Nanobody design against a bacterial TetR family transcriptional regulator

Target sequence: MFCHVAPRPRNAEATRAAILNAARERFARESYDDVGMRDIAGDVGVDAALVSRYFGSKEDLFVNVLDSCDNGAELMAGDRADFGHRIAHEVVFEGKSESKLKGLLILLRSIGSAKAMELVQRTGNERFFNPFAAWVGGHDAAPRARLAAAFIMGMAVSREITGGFSLTPDQCERMADRMAAILQDIIDG

Starting nanobody, numbered sequentially along the chain: QVQLVESGGGLVQSGDSLRLSCTASGRLSYFNILGWYRQAPGKRRELVADIFAGGSTDYADSVKGRFTISRDNTKDTVYLQMNSLKPEDTAVYYCNAESVAKLRDYWGKGTQVTVSS

This is the structural model for those sequences.
């Protein structure tokens, strides 16, 4: 009586993960409009029908890619009073994880596609901005959340463009201290 | 955080039909695979039916032709229509949702189906 079908096969799980990873790679390097389901299937070595089976439409797959990227939950983790210091030093001194870097690149490339921007705005509001604004709280929480997020994103982009800001360690420390003070002031209100 | 709630279980006679429902607290369209599993006393949990984001379905051999999985994204609900029920179908039935993006499965608490001879 124990010959019943087992839970979903392990190699099928690996294939689904490989498709998502290939999609993330493509969307990080190419405009949304230029990426096709067949391209992603080719990268993995599977039929395009299998990609559609697991993820649905290209729009659905893109939303899965966005959802697989860090949604900024780490910003709200830890002590609120240490927010400015923690985030500033992370941005200035620590490299981005592969996932965070790809997420950033996908966001930047989405500017060039109306469809991608629609999906980014919808997903971003639901998964990041609304929770972050609520966490900031208080008077003008939404505008303050926008300022903090923009500052963090801008510094992260600047780090990538400049290859680590092209500053001495002492200069980076002073910059991080200034960033920390500004971020904490924005959060505190 | 997603909650899955099953309903529609109960006690029925052999040959009867039942329809199970599973309602998600979040958008059903965010999940790549939705499914029904069952576990009889003293047995391992087994797959009954899956429905994929692209619309295709798979069934365990023991239920093919008798059970049908479907979904309604507007109601965030997945269904299992169970026809020609047999005593061997007696089990706790669990709803399952997989998110590839989050690398996790979500499970309902289960609903009891009992088929008497």
């Amino acid at each position: 009586m124990f010959c019943h079908v087992a839970p979903r096969p392990r190699n099928a799980e690996a294939t689904r993960a490989a498709i998502l990873n290939a999609a993330r790679e493509r969307f990080a390097r190419e405009s949304y409009d230029d990426v096709g389901m067949r391209d992603i299937a080719g990268d993995v070595g599977v039929d395009a029908a299998l990609v559609s089976r697991y993820f649905g439409s290209k729009e659905d797959l893109f939303v899965n890619v966005l959802d697989s990227c860090d949604n900024g939950a780490e910003l709200m983790a830890g002590d609120r009073a240490d927010f400015g210091h923690r985030i500033a030093h992370e941005v200035v001194f620590e490299g981005k994880s592969e996932s965070k870097l790809k997420g950033l690149l996908i966001l930047l490339r989405s500017i060039g596609s109306a469809k991608a921007m629609e999906l980014v705005q919808r997903t971003g509001n639901e998964r990041f901005f609304n929770p972050f604004a609520a966490w900031v709280g208080g008077h003008d929480a939404a505008p303050r959340a926008r300022l903090a997020a923009a500052f963090i994103m801008g510094m992260a982009v600047s780090r990538e463009i400049t290859g680590g800001f092209s500053l001495t360690p002492d200069q980076c420390e002073r910059m991080a201290d200034r960033m920390a003070a500004i971020l904490q002031d924005i959060i505190d209100g | 955080q997603v909650q899955l709630v099953e309903s529609g279980g109960g006690l029925v006679q052999s040959g009867d039909s039942l329809r199970l429902s599973c309602t998600a607290s979040g958008r059903l369209s965010y999940f790549n695979i939705l499914g029904w599993y069952r576990q009889a006393p003293g047995k391992r949990r087994e797959l009954v039916a899956d429905i994929f984001a692209g619309g295709s379905t798979d069934y365990a051999d023991s239920v093919k032709g008798r059970f049908t999985i479907s979904r309604d994204n507007t109601k965030d609900t997945v269904y299992l229509q169970m026809n020609s029920l047999k005593p061997e179908d007696t089990a706790v039935y669990y709803c399952n949702a997989e998110s590839v993006a989050k690398l996790r499965d979500y499970w309902g608490k289960g609903t009891q189906v009992t088929v008497s001879s």

All structures and outcomes here were predicted by a model, and none was measured.

1. Leu34Gln with Gly54Asp was superior to the starting design by the score and became the reference. In a shifted pose, CDR2's Asp54 kept glycine's backbone hydrogen bond to target Arg53 and added packing against it and target Ser52. That packing may have helped, although CDR1 position 34, which made no steady contact, changed too.

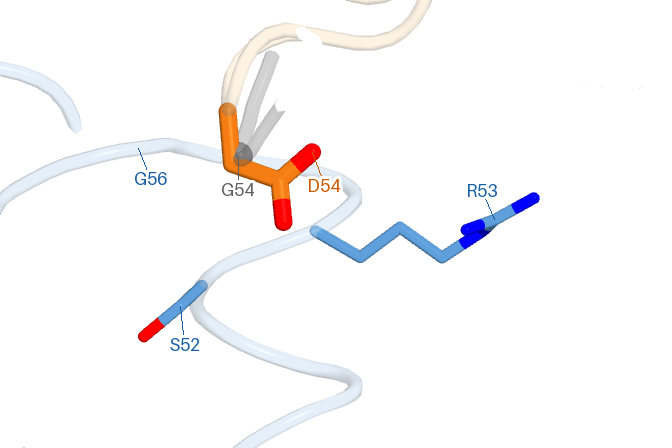
Gly54Asp beside target Ser52, Arg53 and Gly56, with the old side chain gray, the new orange and target residues blue. Dashes in these pictures mark polar contacts in a single prediction; the text goes by what most predictions agree on, which may be fewer bonds.

2. Ala53His, Asp54Trp, Asp58Lys and Ala101Tyr gave a far inferior variant with no reliable pose. Three bulky rings replaced small residues lying against the target, and lysine replaced an acid paired with target Arg53. Crowding or repulsion could have been responsible.

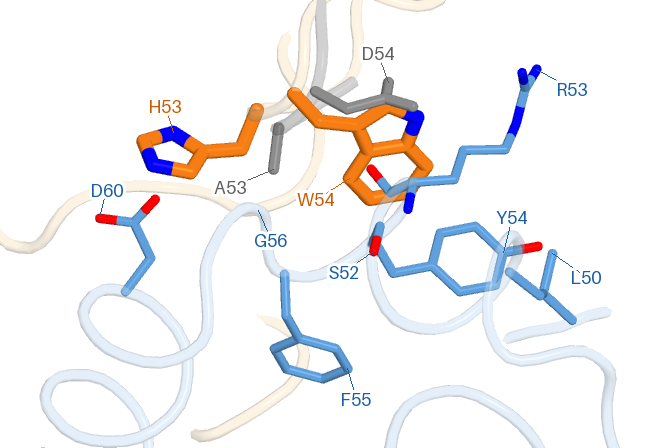
Asp54Trp and Ala53His laid onto the earlier pose, near target Ser52, Arg53, Tyr54 and Phe55.

3. Glu98Arg and Val100Ile, both in CDR3, were inferior by the score. Binder Glu98 had formed a salt bridge with target Arg16, whereas arginine put a like charge there, a plausible cost in this setting. Binder Ile100 kept valine's packing on target Arg16 and Phe55 but lost Leu20.

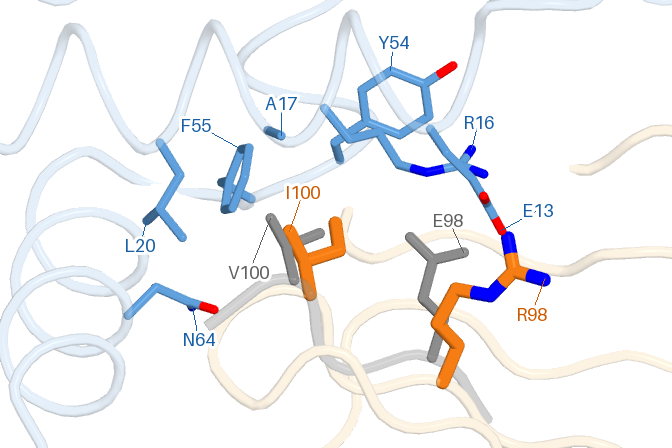
Val100Ile and Glu98Arg near target Glu13, Arg16, Leu20 and Phe55.

4. Arg27Gln with Asp58Glu scored level with the reference, which stayed. The longer acid preserved the salt bridge to target Arg53. In CDR1, Arg27's salt bridge and Tyr30's hydrogen bond to target Glu126 both disappeared, suggesting that neither was essential.

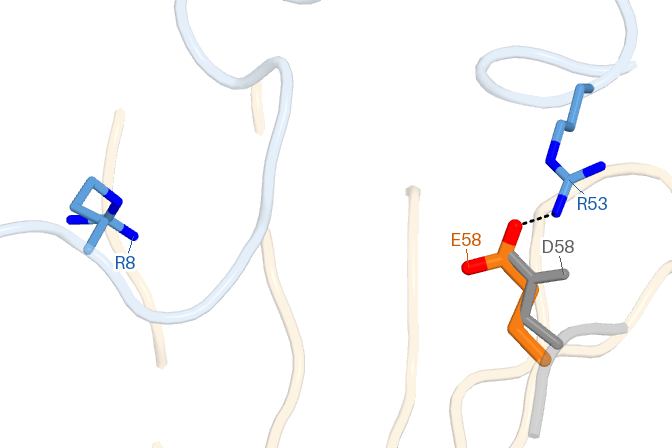
Asp58Glu with target Arg8 and Arg53.

5. Combining Tyr30Arg, Glu98Arg and Val100Ile produced an inferior variant. Binder Tyr30 had hydrogen-bonded to target Glu126 and rested on Arg127; arginine instead formed salt bridges with target Asp67 and Glu126. These did not rescue the CDR3 pair from variant 3, which again faced target Arg16 with a like charge and missed Leu20.

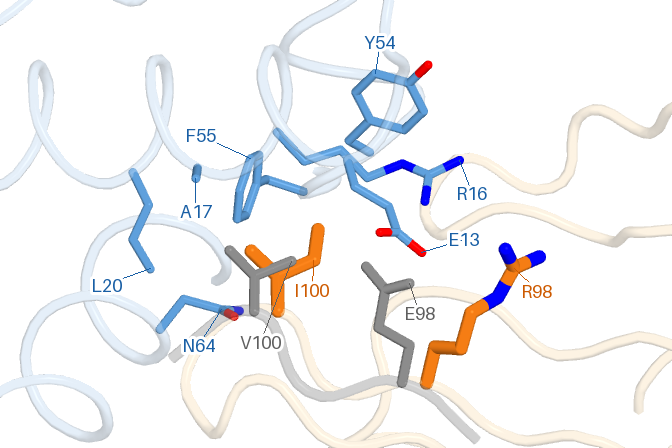
Val100Ile and Glu98Arg among target Glu13, Arg16, Leu20 and Phe55.

6. Asn32Asp with Thr57Leu was far inferior, and the model could not place it confidently. CDR1's Asn32 had hydrogen-bonded to target Asn64 and the backbone of target Tyr54, while binder Thr57 only grazed target Arg53. Losing the amide, a hydrogen-bond donor that aspartate lacks, seemed the likelier cause.

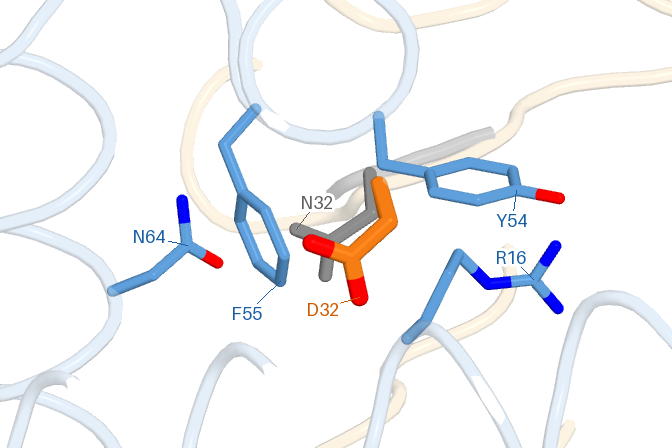
Asn32Asp near target Tyr54, Phe55 and Asn64.

7. Gly35Lys, Glu98Arg and Leu103Asp together proved superior by the score and became the reference. Binder Glu98 had sat near the like charge of target Glu13; Arg98 now formed a salt bridge with it, without the earlier approach to target Arg16. Binder positions 35 and 103 made no steady contact but may have influenced the loop's shape. Valine was also retained at 100, so no single mutation could be credited.

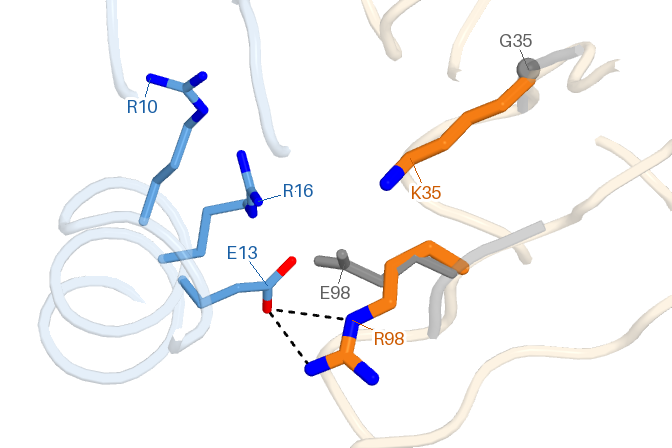
Glu98Arg and Gly35Lys with target Arg10, Glu13 and Arg16.

8. Ser56Asn with Asp58Gly was inferior to the new reference. Both CDR2 positions had held target Arg53, serine by a hydrogen bond and aspartate by a salt bridge. Asparagine merely rested against it and glycine lost contact, so the missing polar bonds probably explained the decline.

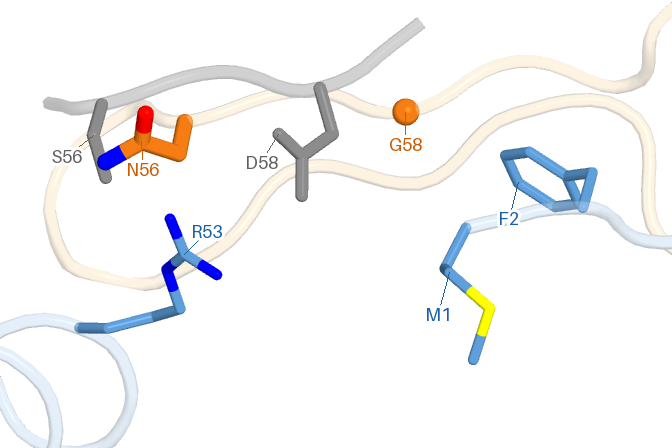
Ser56Asn and Asp58Gly near target Arg53.

9. Phe52Val, Asp58Glu and Ser99Ile were far inferior by the score, leaving no trustworthy pose. CDR2's Phe52 had packed against target Arg53 and Tyr54, a surface valine would struggle to cover. Since Asp58Glu was tolerated in variant 4, suspicion fell on the lost ring or on enlarging binder Ser99, which had only brushed target Asp67.

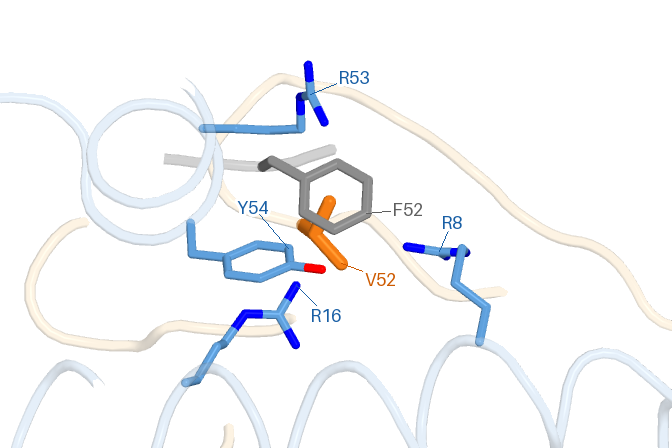
Phe52Val near target Arg16, Arg53 and Tyr54.

10. The variant with Tyr30Leu, Asn32Val, Ala53Gly and Ser56Lys was far inferior. Its pose shifted, and binder positions 30, 32 and 56 all lost their hydrogen bonds. Binder Gly53 no longer packed on target Phe55, and Lys56 brought a positive charge against target Arg53. The new hydrophobic contacts of binder Leu30 and Val32 apparently could not compensate.

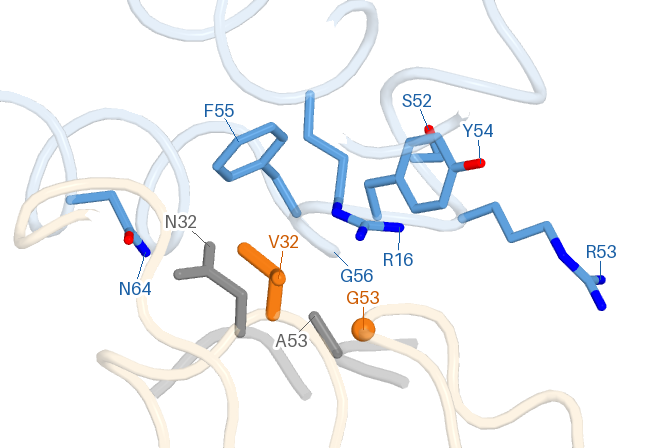
Ala53Gly and Asn32Val near target Arg53, Tyr54, Phe55 and Asn64.

11. Tyr30Arg, Phe31Leu, Gln34Leu and Val100Ile yielded a superior variant, which was carried forward. Binder Arg30 exchanged tyrosine's hydrogen bond for salt bridges to target Asp67 and Glu126 and packed on Val63, despite lying near target Arg127. Binder Lys102 lost its own bridge to that aspartate. Ile100 this time retained all of valine's partners, including target Leu20, while binder positions 31 and 34 made no steady contact. The contrast with variant 5 suggested that the surrounding residues mattered.

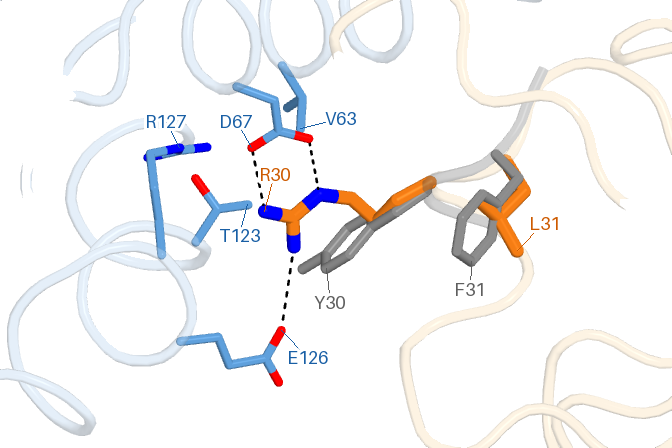
Tyr30Arg and Phe31Leu with target Val63, Asp67, Glu126 and Arg127.

12. Asn32Thr, Ala53Tyr and Asp54Trp scored as far inferior, without a dependable pose. Threonine may have been too short for asparagine's two hydrogen bonds. As in variant 2, large rings also replaced compact CDR2 residues lying against target Ser52, Arg53 and Phe55, where room was probably scarce.

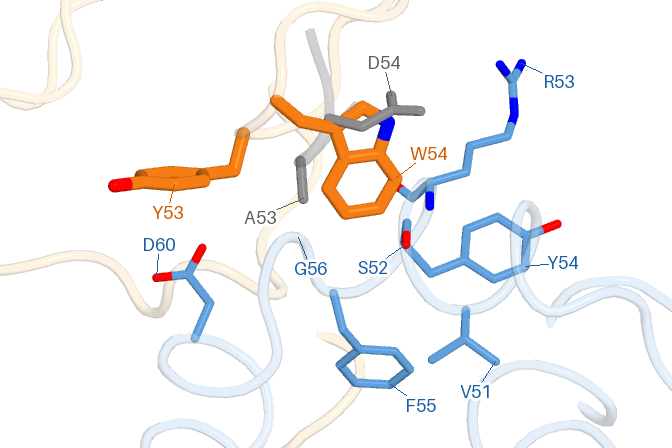
Asp54Trp and Ala53Tyr laid onto the earlier pose, near target Ser52, Arg53, Tyr54 and Phe55.

13. Arg27Lys, Asn32Asp, Phe52Leu and Asp54Glu were also far inferior, and their placement was uncertain. The mutations at binder positions 27 and 54 preserved charge. The others removed the amide bonded to target Tyr54 and Asn64 and the ring packed on target Arg53 and Tyr54, making them the stronger suspects.

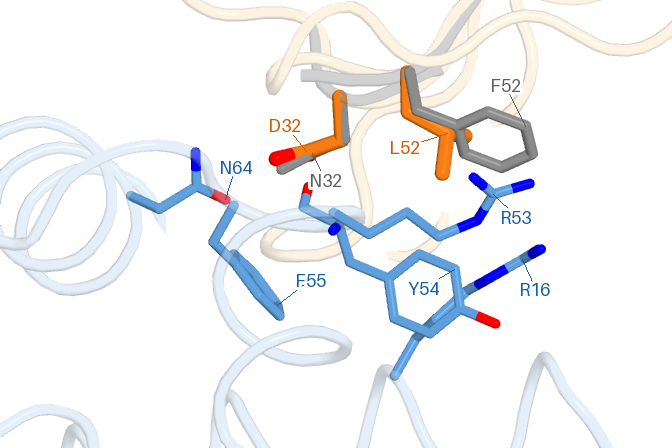
Phe52Leu and Asn32Asp laid onto the earlier pose, near target Arg53, Tyr54 and Asn64.

14. Phe52Tyr with Ala101Gly left the score essentially unchanged, and the reference was kept. Tyrosine preserved the aromatic packing on target Arg53 and Tyr54. In CDR3, glycine traded alanine's packing on target Asn64, Asp67 and Ser68 for backbone hydrogen bonds to the asparagine and serine, apparently an even exchange.

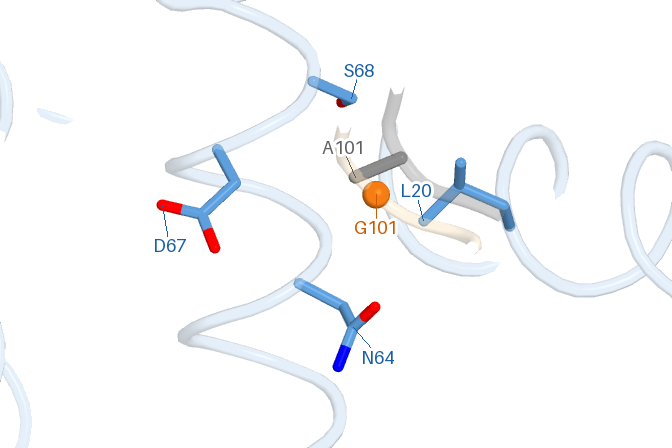
Ala101Gly beside target Asn64, Asp67 and Ser68.

15. With Arg30Leu, Ser56Glu and Ile100Met, the variant was far inferior. Binder Leu30 kept only the packing on target Val63, forfeiting both salt bridges, and Met100 missed target Leu20. Despite its charge, binder Glu56 formed no salt bridge with target Arg53, and both Ser56's hydrogen bond and Asp58's bridge vanished. These losses probably added up.

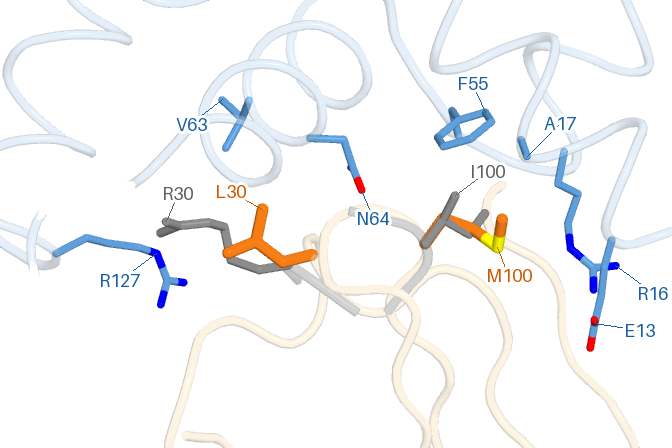
Ile100Met and Arg30Leu near target Arg16, Phe55, Val63 and Arg127.

16. Asn32Tyr, Ile33Phe and Asp54Asn came out far inferior by the score. Binder Tyr32 made no steady contact in place of asparagine's hydrogen bonds, Phe33 still packed on target Arg16, and Asn54 lost target Ser52. The pose shifted, with binder Arg30 leaving target Asp67 and Glu126 for Asp60, perhaps because the larger rings displaced CDR1.

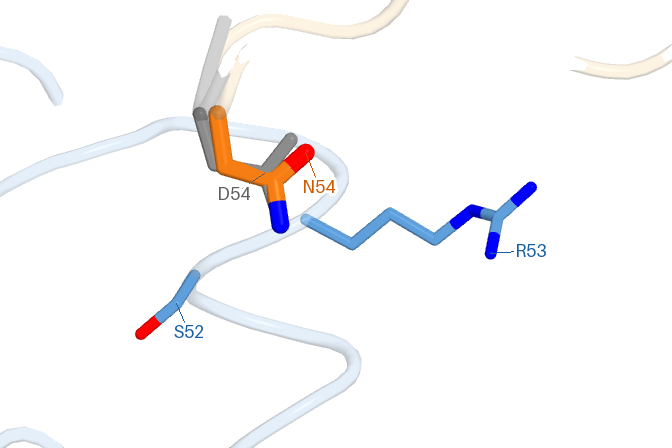
Asp54Asn beside target Ser52 and Arg53.

17. Arg30Tyr, Phe52Lys, Asp54Pro and Ser56Ala made a far inferior variant. It adopted a different pose, in which the three mutated CDR2 residues all left target Arg53 and binder Tyr30 lay on target Phe55 and Asp60. Earlier references had accommodated Tyr30, so disruption of CDR2 was the likelier explanation.

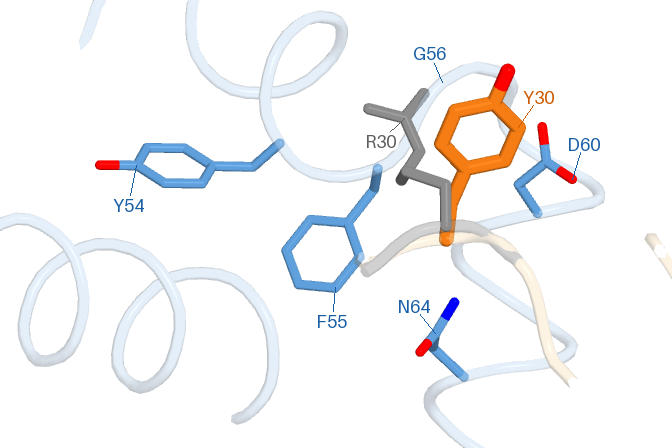
Arg30Tyr with the old binder laid onto the new pose, near target Tyr54, Phe55 and Asp60.

Variant 11 was the best overall, far superior to the start by the score and with a confidently predicted interface. It carried Tyr30Arg, Phe31Leu, Gly35Lys, Gly54Asp, Glu98Arg, Val100Ile and Leu103Asp, with position 34 restored to leucine.

Final sequence: QVQLVESGGGLVQSGDSLRLSCTASGRLSRLNILKWYRQAPGKRRELVADIFADGSTDYADSVKGRFTISRDNTKDTVYLQMNSLKPEDTAVYYCNARSIAKDRDYWGKGTQVTVSS

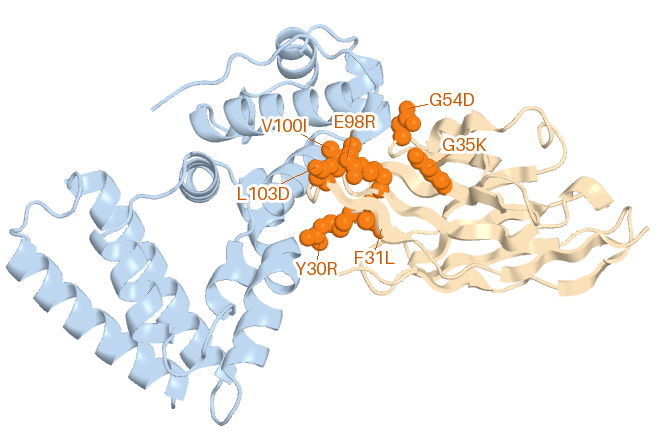
The final complex, with the target pale blue, the binder pale orange and side chains that differ from the start as orange spheres.

The predictions favored a binder fitted closely around target Arg53, Tyr54 and Phe55. In CDR2, that meant an aromatic residue at 52, compact Ala53 and Asp54, a hydrogen-bonding serine at 56 and an acid at 58. In CDR1, they favored Asn32 bonding to target Tyr54 and Asn64, and Arg30 bridging target Asp67 and Glu126. In CDR3, they favored valine or isoleucine at 100 against target Arg16, Leu20 and Phe55, a small residue at 101, and Arg98 when it paired with target Glu13.

The predictions disfavored variants that replaced binder Asn32, removed the ring at 52, put bulky rings at 53 and 54, or placed positive charge against target Arg16 or Arg53. Because every variant combined mutations, these preferences remained inferences, and the arginines at binder positions 30 and 98 appeared in superior variants only alongside changes away from the interface.